# Mutating a nanobody against a Brevundimonas CopC domain-containing protein

Target, a CopC domain-containing protein from Brevundimonas: MIRFMPIAVASALALSASPVLSHARLVSATPASGAVVSAPRTISLTFSERFAAPFSNVEVEDGRGRAIALTKTVSEDGKTLGGSFAAPLSAGTYRVTWAIAAADGHRMTGNYSFTVR

Starting nanobody (the binder), numbered sequentially rather than by an antibody scheme: QVQLVESGGGLVQPGGSLRLSCVASGFTSDDYVSNWFRQAPGKEREFVAGVLWSPGNTYYADSVKGRFTVSRDDAKNTVYLQMNSLKPEDTGVYYCKRIDIFTFTRLWGQGTQVTVSS

This is the structural model for those sequences.
Amino acid sequence: MIRFMPIAVASALALSASPVLSHARLVSATPASGAVVSAPRTISLTFSERFAAPFSNVEVEDGRGRAIALTKTVSEDGKTLGGSFAAPLSAGTYRVTWAIAAADGHRMTGNYSFTVR
Amino acid sequence: QVQLVESGGGLVQPGGSLRLSCVASGFTSDDYVSNWFRQAPGKEREFVAGVLWSPGNTYYADSVKGRFTVSRDDAKNTVYLQMNSLKPEDTGVYYCKRIDIFTFTRLWGQGTQVTVSS
């Protein structure tokens, strides 16, 4: 008696699981978003996870959209992107644009402002 | 090289709407932040609105929140500024600016005139 074996074609289902991606996010900044400060000489941005320094950056612009020169630094733990200005910032509104690359290659950007009196 | 060209400005009555476009020509990456600025006669240029690449969050000056919407169409290398409920104080030359987040190269457009008047 010949038996027919059922042919089960397994679809590629084990590889369909969505990866769980950790969103790098800005945890704190100095000056903070929306802060009013006097004559800051530095900026510091701390992120929720380590970032790849060569593919990460920060820019500060004045109210006219002109870039402010910044000597950039990265903390030893790889979570804080900072910098120093050549001179204390003059009065006005400043916009910070940041971009980081997480260890898994995902790139994130953010934007906020602070005011100097 | 890459150039930004604004269009869609014109004369419009108070309460009216306009949509500005900022088209990039030449090679560009999708990895950019785009900001709109405006300059009224006799005033300094000021920030209006912007859009991030990732996540695609938008942000606005307080004076335009709820009336203006910025968006981007990466397939067309275009950023839009939808301006609704226009007021005479929105009159000015509108400029787009782009920051490539990879190289941090900065580009400015030439500007487009928006006039809100009866």

Every structure and effect described here is predicted, and none rests on a binding measurement.

## Asp31 to Ser

If only mutations that improve binding are worth keeping, does Asp31 to Ser qualify? It doesn't; predicted binding goes down.

In the starting design, Asp31 of CDR1 forms a salt bridge with target Arg107. Serine has no charge to offer, which may explain the loss, though the variant cannot be placed reliably on the target. The starting design remains the incumbent, the best so far.

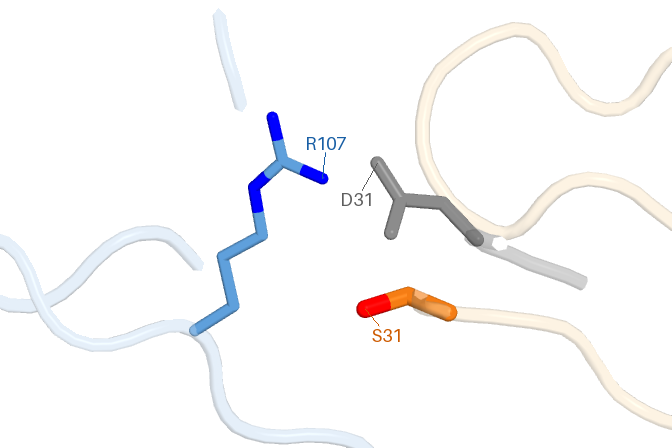
Asp31 to Ser beside target Arg107, with the old side chain gray, the new one orange and target residues blue. In every panel, a dashed line is a polar contact in that particular model; the description keeps to bonds found in a majority of the models.

## Ser54 to Gln and Phe104 to Tyr

With Ser54 to Gln and Phe104 to Tyr, does the nanobody hold on as well as before? No, it is predicted to hold on less well.

Ser54 in CDR2 makes a backbone hydrogen bond to target Thr109, and Phe104 in CDR3 lies against target Asn57, Val58 and Glu59. Both replacements are larger, but their contacts are uncertain and neither can be blamed alone.

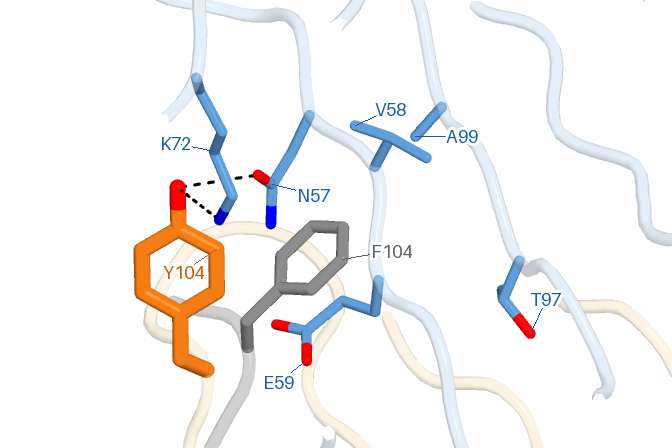
Phe104 to Tyr near target Asn57, Val58 and Glu59.

## Ile101 to Val and Phe102 to Trp

Are Ile101 to Val and Phe102 to Trp likely to hurt the interaction? No, they are predicted to help greatly.

Both sit in CDR3. Ile101 touched target Ala99 and Thr109; valine keeps both and adds Thr97. Phe102 rested on target Phe55 in a loop, whereas tryptophan lies across the strand residues Ala99, Ile100 and Arg107 and makes a backbone hydrogen bond to target Asn57. The broader ring plausibly covers this surface better, although the two mutations share the credit. Binder Phe47 loses contact with target Arg95. This design becomes the incumbent.

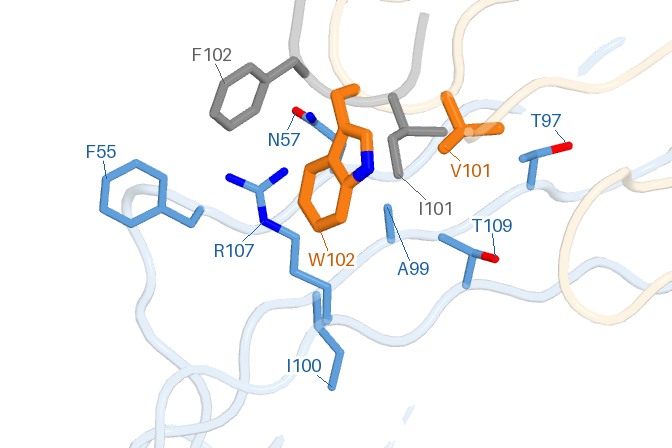
Ile101 to Val and Phe102 to Trp among target Phe55, Asn57, Ala99 and Arg107.

## Ser54 to Trp and Phe104 to Tyr

Do Ser54 to Trp and Phe104 to Tyr compromise recognition? Yes, predicted recognition suffers badly.

Tryptophan puts a large ring where a small serine approached target Thr109, and tyrosine again adds a hydroxyl near the target's Asn57 to Glu59 stretch. Crowding is possible, but no dependable complex emerges to show it.

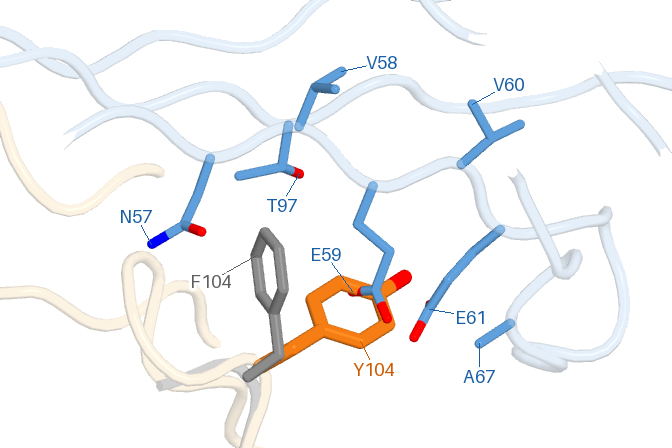
Phe104 to Tyr, overlaid on the incumbent's pose, near target Asn57, Val58 and Glu59.

## Asn35 to Thr and Leu52 to Ile

Does pairing Asn35 to Thr with Leu52 to Ile qualify as an improvement? It doesn't; predicted binding falls sharply.

Asn35 in CDR1 only grazes target Glu61, while Leu52 in CDR2 covers target Thr109, Gly110 and Asn111. The new contacts are unresolved, and the old ones do not explain so large a loss from such modest changes.

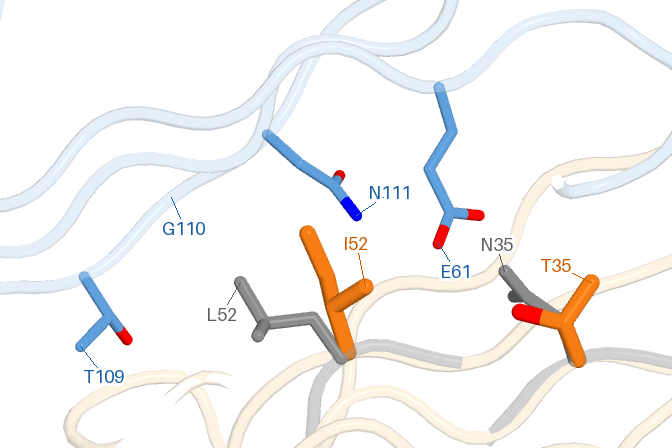
Asn35 to Thr and Leu52 to Ile, overlaid on the incumbent's pose, with target Glu61 and Thr109 to Asn111.

## Phe104 to Leu

Does the Phe104 to Leu variant still hold on as well? Yes, and the prediction is that it holds better.

Leucine keeps the contacts with target Asn57 and Glu59 and gives up Val58. Nearby, binder Ile99 now touches target Glu61, binder Val101 gains a backbone hydrogen bond to target Asn57, and binder Arg106 presses against target Glu59. A smaller hydrophobic side chain may let CDR3 settle closer to the strand. Leu104 joins the incumbent.

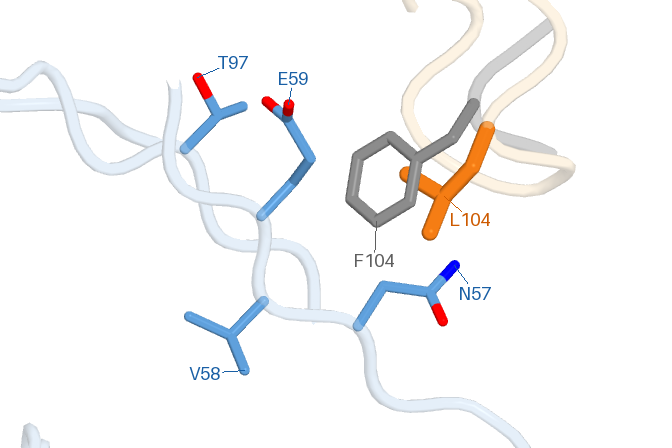
Phe104 to Leu beside target Asn57, Val58 and Glu59.

## Val33 to His

Is Val33 to His likely to hurt the interaction? Yes, it is predicted to.

Val33 in CDR1 touches target Thr97. Histidine keeps that contact and hydrogen-bonds to target Thr109, while binder Asp31 and Trp53 pick up contacts with target Arg107. However, binder Ser54 and Asn57 lose hydrogen bonds to target Thr109 and Asn111, and binder Ile99 leaves target Glu61. The new bond seems to come at its neighbors' expense.

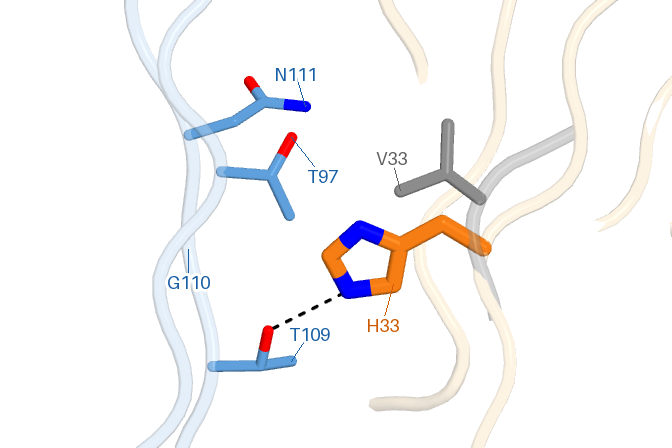
Val33 to His near target Thr97, Thr109 and Asn111.

## Tyr59 to Phe and Leu104 to Tyr

Do Tyr59 to Phe and Leu104 to Tyr compromise recognition? Yes, severely, according to the prediction.

Tyr59 in CDR2 lies against target Arg95 and Asn111 and hydrogen-bonds to the latter. Phenylalanine lacks the hydroxyl that probably makes this bond, and Tyr104 restores a ring where leucine did better than phenylalanine. Either could matter, and the variant's placement is uncertain.

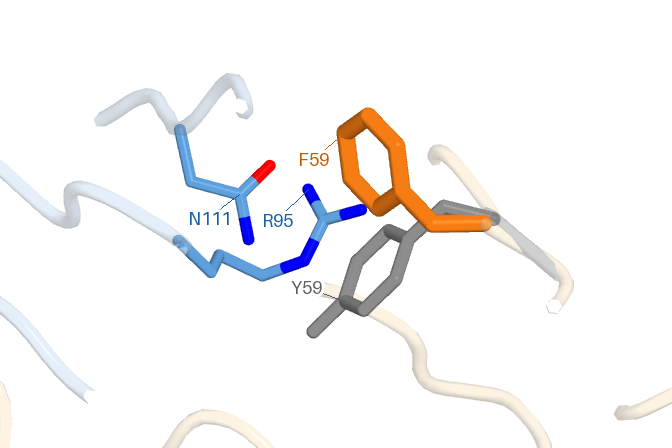
Tyr59 to Phe, overlaid on the incumbent's pose, with target Arg95 and Asn111.

## Tyr59 to Val and Arg106 to Asn

Do Tyr59 to Val and Arg106 to Asn earn a place by improving binding? They don't; predicted binding drops steeply.

Valine has neither the ring nor the hydroxyl that Tyr59 presents to target Arg95 and Asn111. Asparagine cannot replace the salt bridge from CDR3's Arg106 to target Glu59. Two anchors are probably lost at once, and no trustworthy pose results.

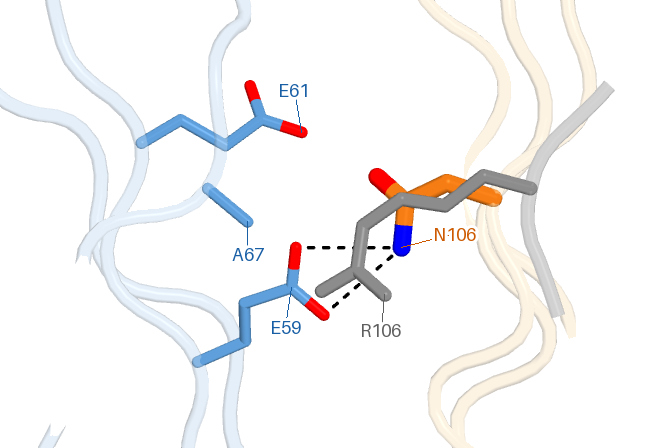
Arg106 to Asn near target Glu59, Glu61 and Ala67.

## Val101 to Tyr

Does the Val101 to Tyr variant hold on as well as the incumbent? No, its predicted hold is far weaker.

Val101 sits against target Ala99, with its backbone bonded to target Asn57. The tyrosine variant has no clear placement. A large ring probably does not fit where the loop runs so close to the target's strands.

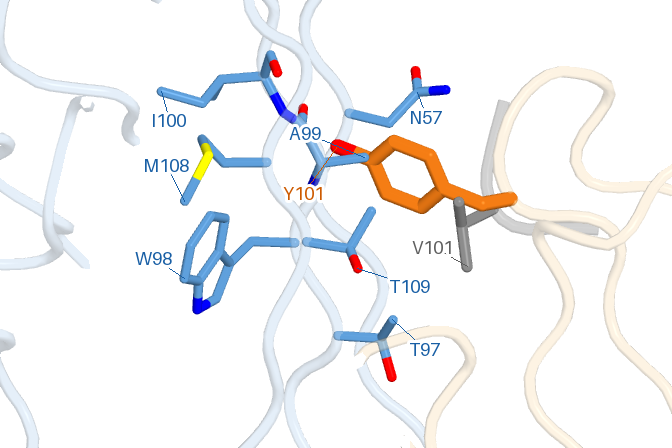
Val101 to Tyr, overlaid on the incumbent's pose, among target Asn57, Thr97, Ala99 and Thr109.

## Val101 to Asp and Leu104 to Arg

Would Val101 to Asp and Leu104 to Arg hurt the interaction? Yes, the predicted harm is large.

Charges replace two hydrophobic side chains, one on target Ala99 and one on target Asn57 and Glu59. Arginine might in principle pair with that glutamate, but no credible complex shows it doing so. The cost of burying charge is one possible reason.

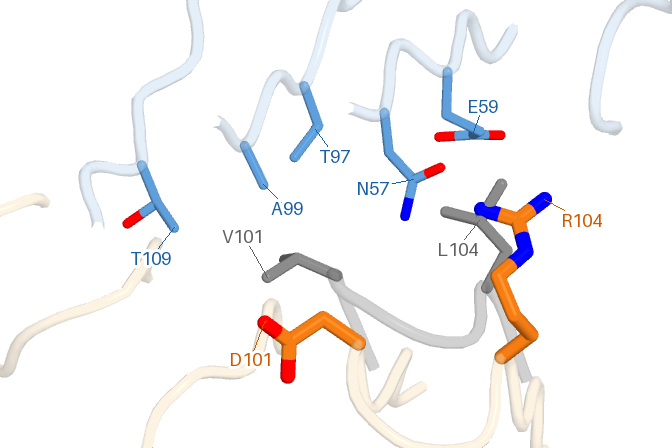
Val101 to Asp and Leu104 to Arg, overlaid on the incumbent's pose, near target Asn57, Glu59 and Ala99.

## Tyr59 to Glu and Trp102 to Gln

Is recognition compromised by Tyr59 to Glu and Trp102 to Gln? Yes, it is predicted to be much poorer.

Two aromatic rings go, one from target Arg95 and Asn111, the other from target Ala99, Ile100 and Arg107. Flexible polar side chains are unlikely to cover the same area, even with a glutamate near Arg95, though where they end up is unclear.

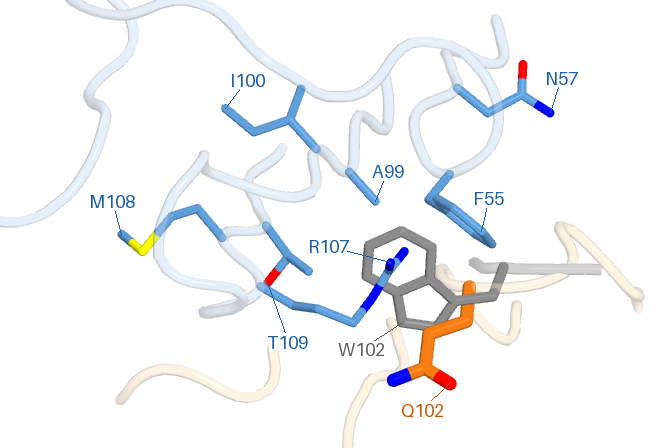
Trp102 to Gln near target Ala99, Ile100 and Arg107.

## Lys97 to His and Val101 to Tyr

Judged on binding alone, do Lys97 to His and Val101 to Tyr qualify? They don't; predicted binding is far lower.

Lys97 in CDR3 forms a salt bridge with target Glu61 and a hydrogen bond to the backbone of target Gly65. Shorter, mostly neutral histidine is unlikely to do both. Still, the pose is unreliable and Tyr101 was very damaging alone, so histidine's share is unknown.

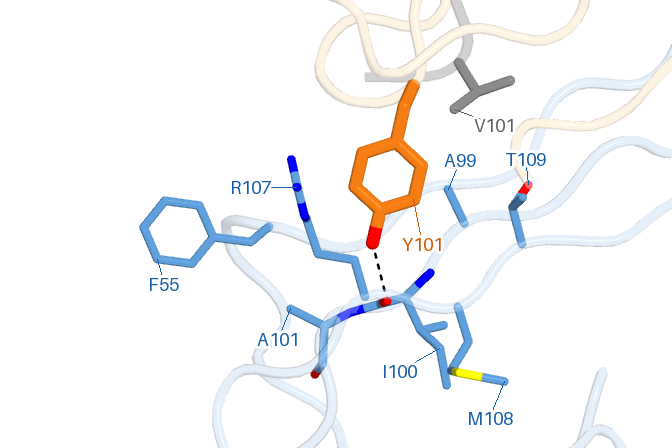
Val101 to Tyr near target Phe55, Ala99 and Arg107.

## Leu52 to Tyr and Ile99 to Glu

After Leu52 to Tyr and Ile99 to Glu, does the nanobody hold on as well? No, it is expected to hold on far less well.

Ile99 in CDR3 touches target Glu61, so glutamate there would set like charges together. Tyrosine may also be too bulky for leucine's place on target Thr109 to Asn111. Without a convincing pose, both remain inferences.

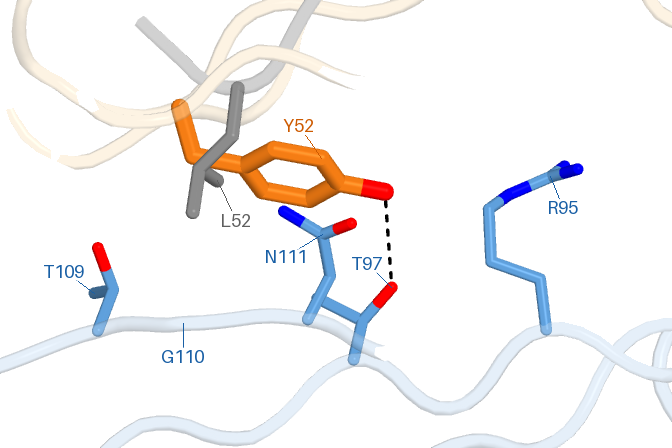
Leu52 to Tyr near target Thr109, Gly110 and Asn111.

## Leu52 to Ile and Ile99 to Lys

Are Leu52 to Ile and Ile99 to Lys likely to hurt? No, they should help, by the prediction.

Ile52 covers the same three target residues as leucine. Where Ile99 merely touched target Glu61, lysine forms salt bridges with Glu59 and Glu61, and both rests on and hydrogen-bonds to Thr97. Binder Val101 and Trp102 gain contact with target Thr109, while binder Asn57 loses its bond to target Asn111 and binder Arg106 eases off target Glu59 but keeps its salt bridge. Charge pairing is an attractive explanation, though lysine is not tested alone. Both mutations enter the incumbent.

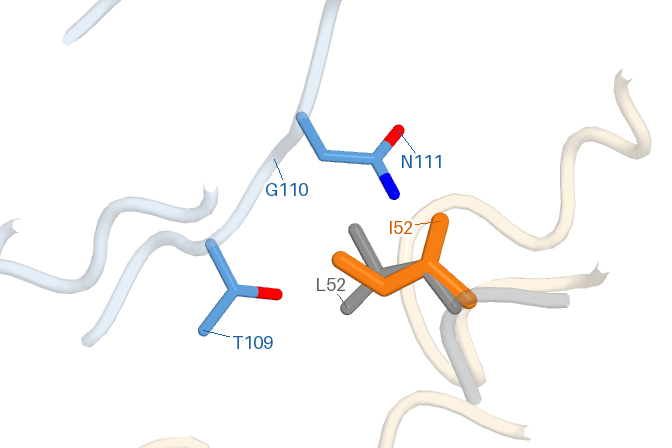
Leu52 to Ile against target Thr109, Gly110 and Asn111.

## Val101 to Pro and Leu104 to Ile

Do Val101 to Pro and Leu104 to Ile compromise recognition? Yes, predicted recognition declines.

Proline keeps the backbone bond to target Asn57 and the contact with Thr109, but loses Thr97 and Ala99. Isoleucine touches target Asn57 but no longer Glu59. Both remain nonpolar, so the thinner packing suggests that shape matters too.

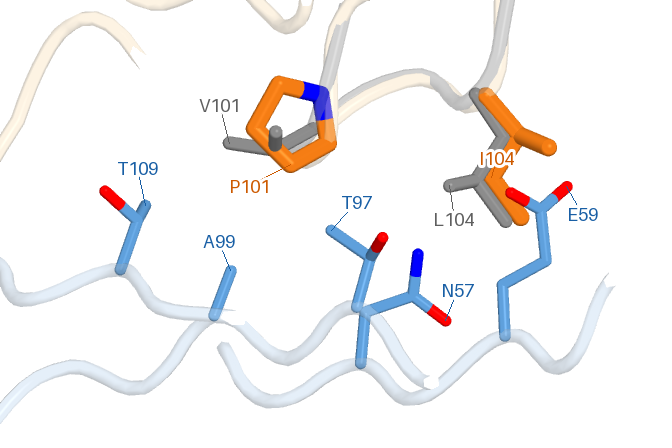
Val101 to Pro and Leu104 to Ile near target Asn57, Glu59, Ala99 and Thr109.

## Ile52 to Thr

If a mutation must improve binding to stay, does Ile52 to Thr qualify? It doesn't; predicted binding falls a long way.

Isoleucine covers target Thr109, Gly110 and Asn111, but the smaller, polar threonine only brushes Thr109 and Asn111. Binder Tyr59 loses its hydrogen bond to Asn111, and binder Val101 and Trp102 each lose a contact, despite gains at binder Trp53 and Lys99. Hydrophobic filling here seems to support the surrounding interface.

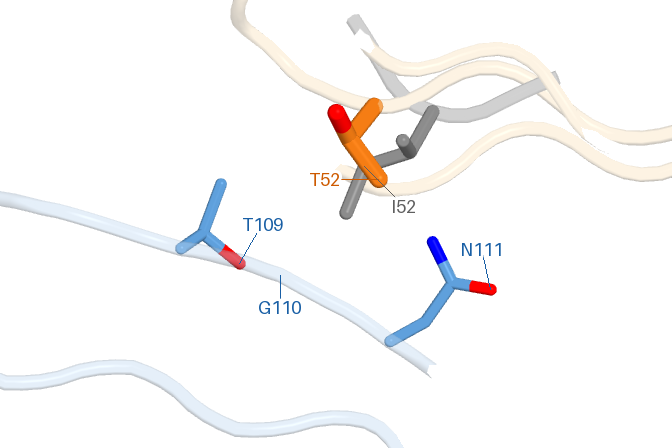
Ile52 to Thr beside target Thr109, Gly110 and Asn111.

## Trp102 to Gln

Does the Trp102 to Gln variant hold on as well as before? No, its modelled hold is much weaker.

The backbone hydrogen bond to target Asn57 survives, but the packing against target Ala99, Ile100, Arg107 and Thr109 disappears. As the only mutation, it points to the tryptophan ring itself as a major contributor.

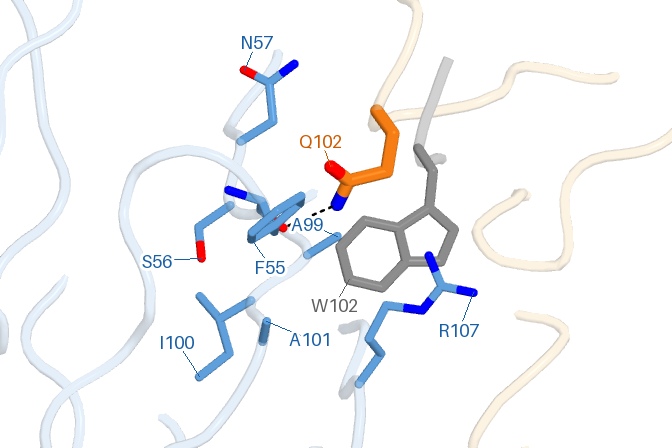
Trp102 to Gln near target Asn57, Ala99, Ile100 and Arg107.

## Val33 to Glu and Ile52 to Leu

Are Val33 to Glu and Ile52 to Leu likely to hurt the interaction? No, it is predicted to stay about the same.

Val33 only skims target Thr97 and Asn111, whereas glutamate hydrogen-bonds to both. Leucine keeps target Gly110 and Asn111 but loses Thr109. Binder Asn57 regains its bond to target Asn111, while binder Lys99 and Val101 lose theirs to target Thr97 and Asn57. Gains and losses appear to cancel, and the incumbent stays.

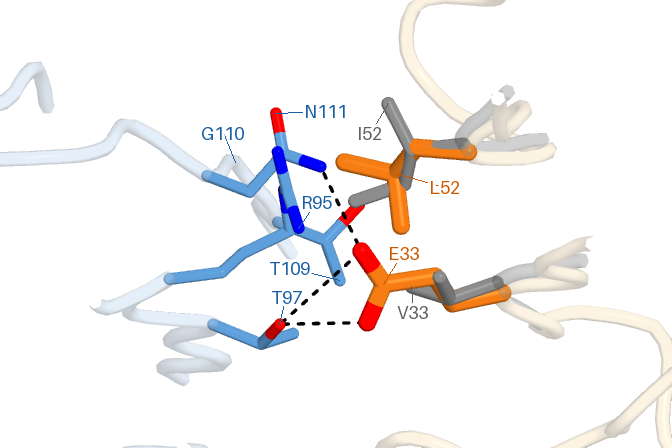
Val33 to Glu and Ile52 to Leu near target Thr97, Thr109 and Asn111.

## The resulting nanobody

The best design carries Leu52 to Ile, Ile99 to Lys, Ile101 to Val, Phe102 to Trp and Phe104 to Leu. It is predicted to bind far better than the start, with a confidently modelled interface.

Its sequence: QVQLVESGGGLVQPGGSLRLSCVASGFTSDDYVSNWFRQAPGKEREFVAGVIWSPGNTYYADSVKGRFTVSRDDAKNTVYLQMNSLKPEDTGVYYCKRKDVWTLTRLWGQGTQVTVSS

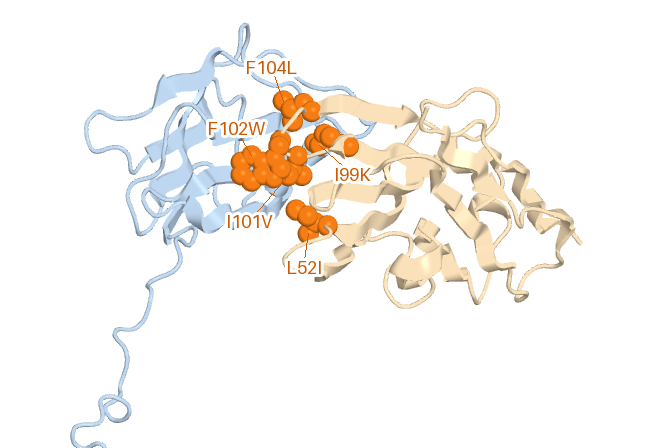
The final complex, with the target pale blue, the binder pale orange and the side chains changed from the start as orange spheres.

## What this target wants from a binder

The predictions favor positive charge opposite target Glu59 and Glu61, supplied by binder Lys97, Lys99 and Arg106. Over the target's strands, they favor hydrophobic side chains of the right size: a broad tryptophan at binder position 102, compact valine at 101, leucine at 104, and isoleucine or leucine at 52.

Binder Tyr59 and Ser54 provide hydrogen bonds to target Asn111 and Thr109. Every design replacing either scores a predicted loss, though always alongside another mutation. Framework Phe37, Glu44, Arg45 and Phe47 hold the target's Gly63 to Gly65 loop, but their alternatives are untested.

The clearest things to avoid are tyrosine at binder position 101, glutamine at 102, threonine at 52 and histidine at 33. Paired mutations also cast doubt on acidic residues at 99 or 101 and on tyrosine at 104. An added hydrogen bond brings no predicted gain in designs where neighboring residues lose theirs.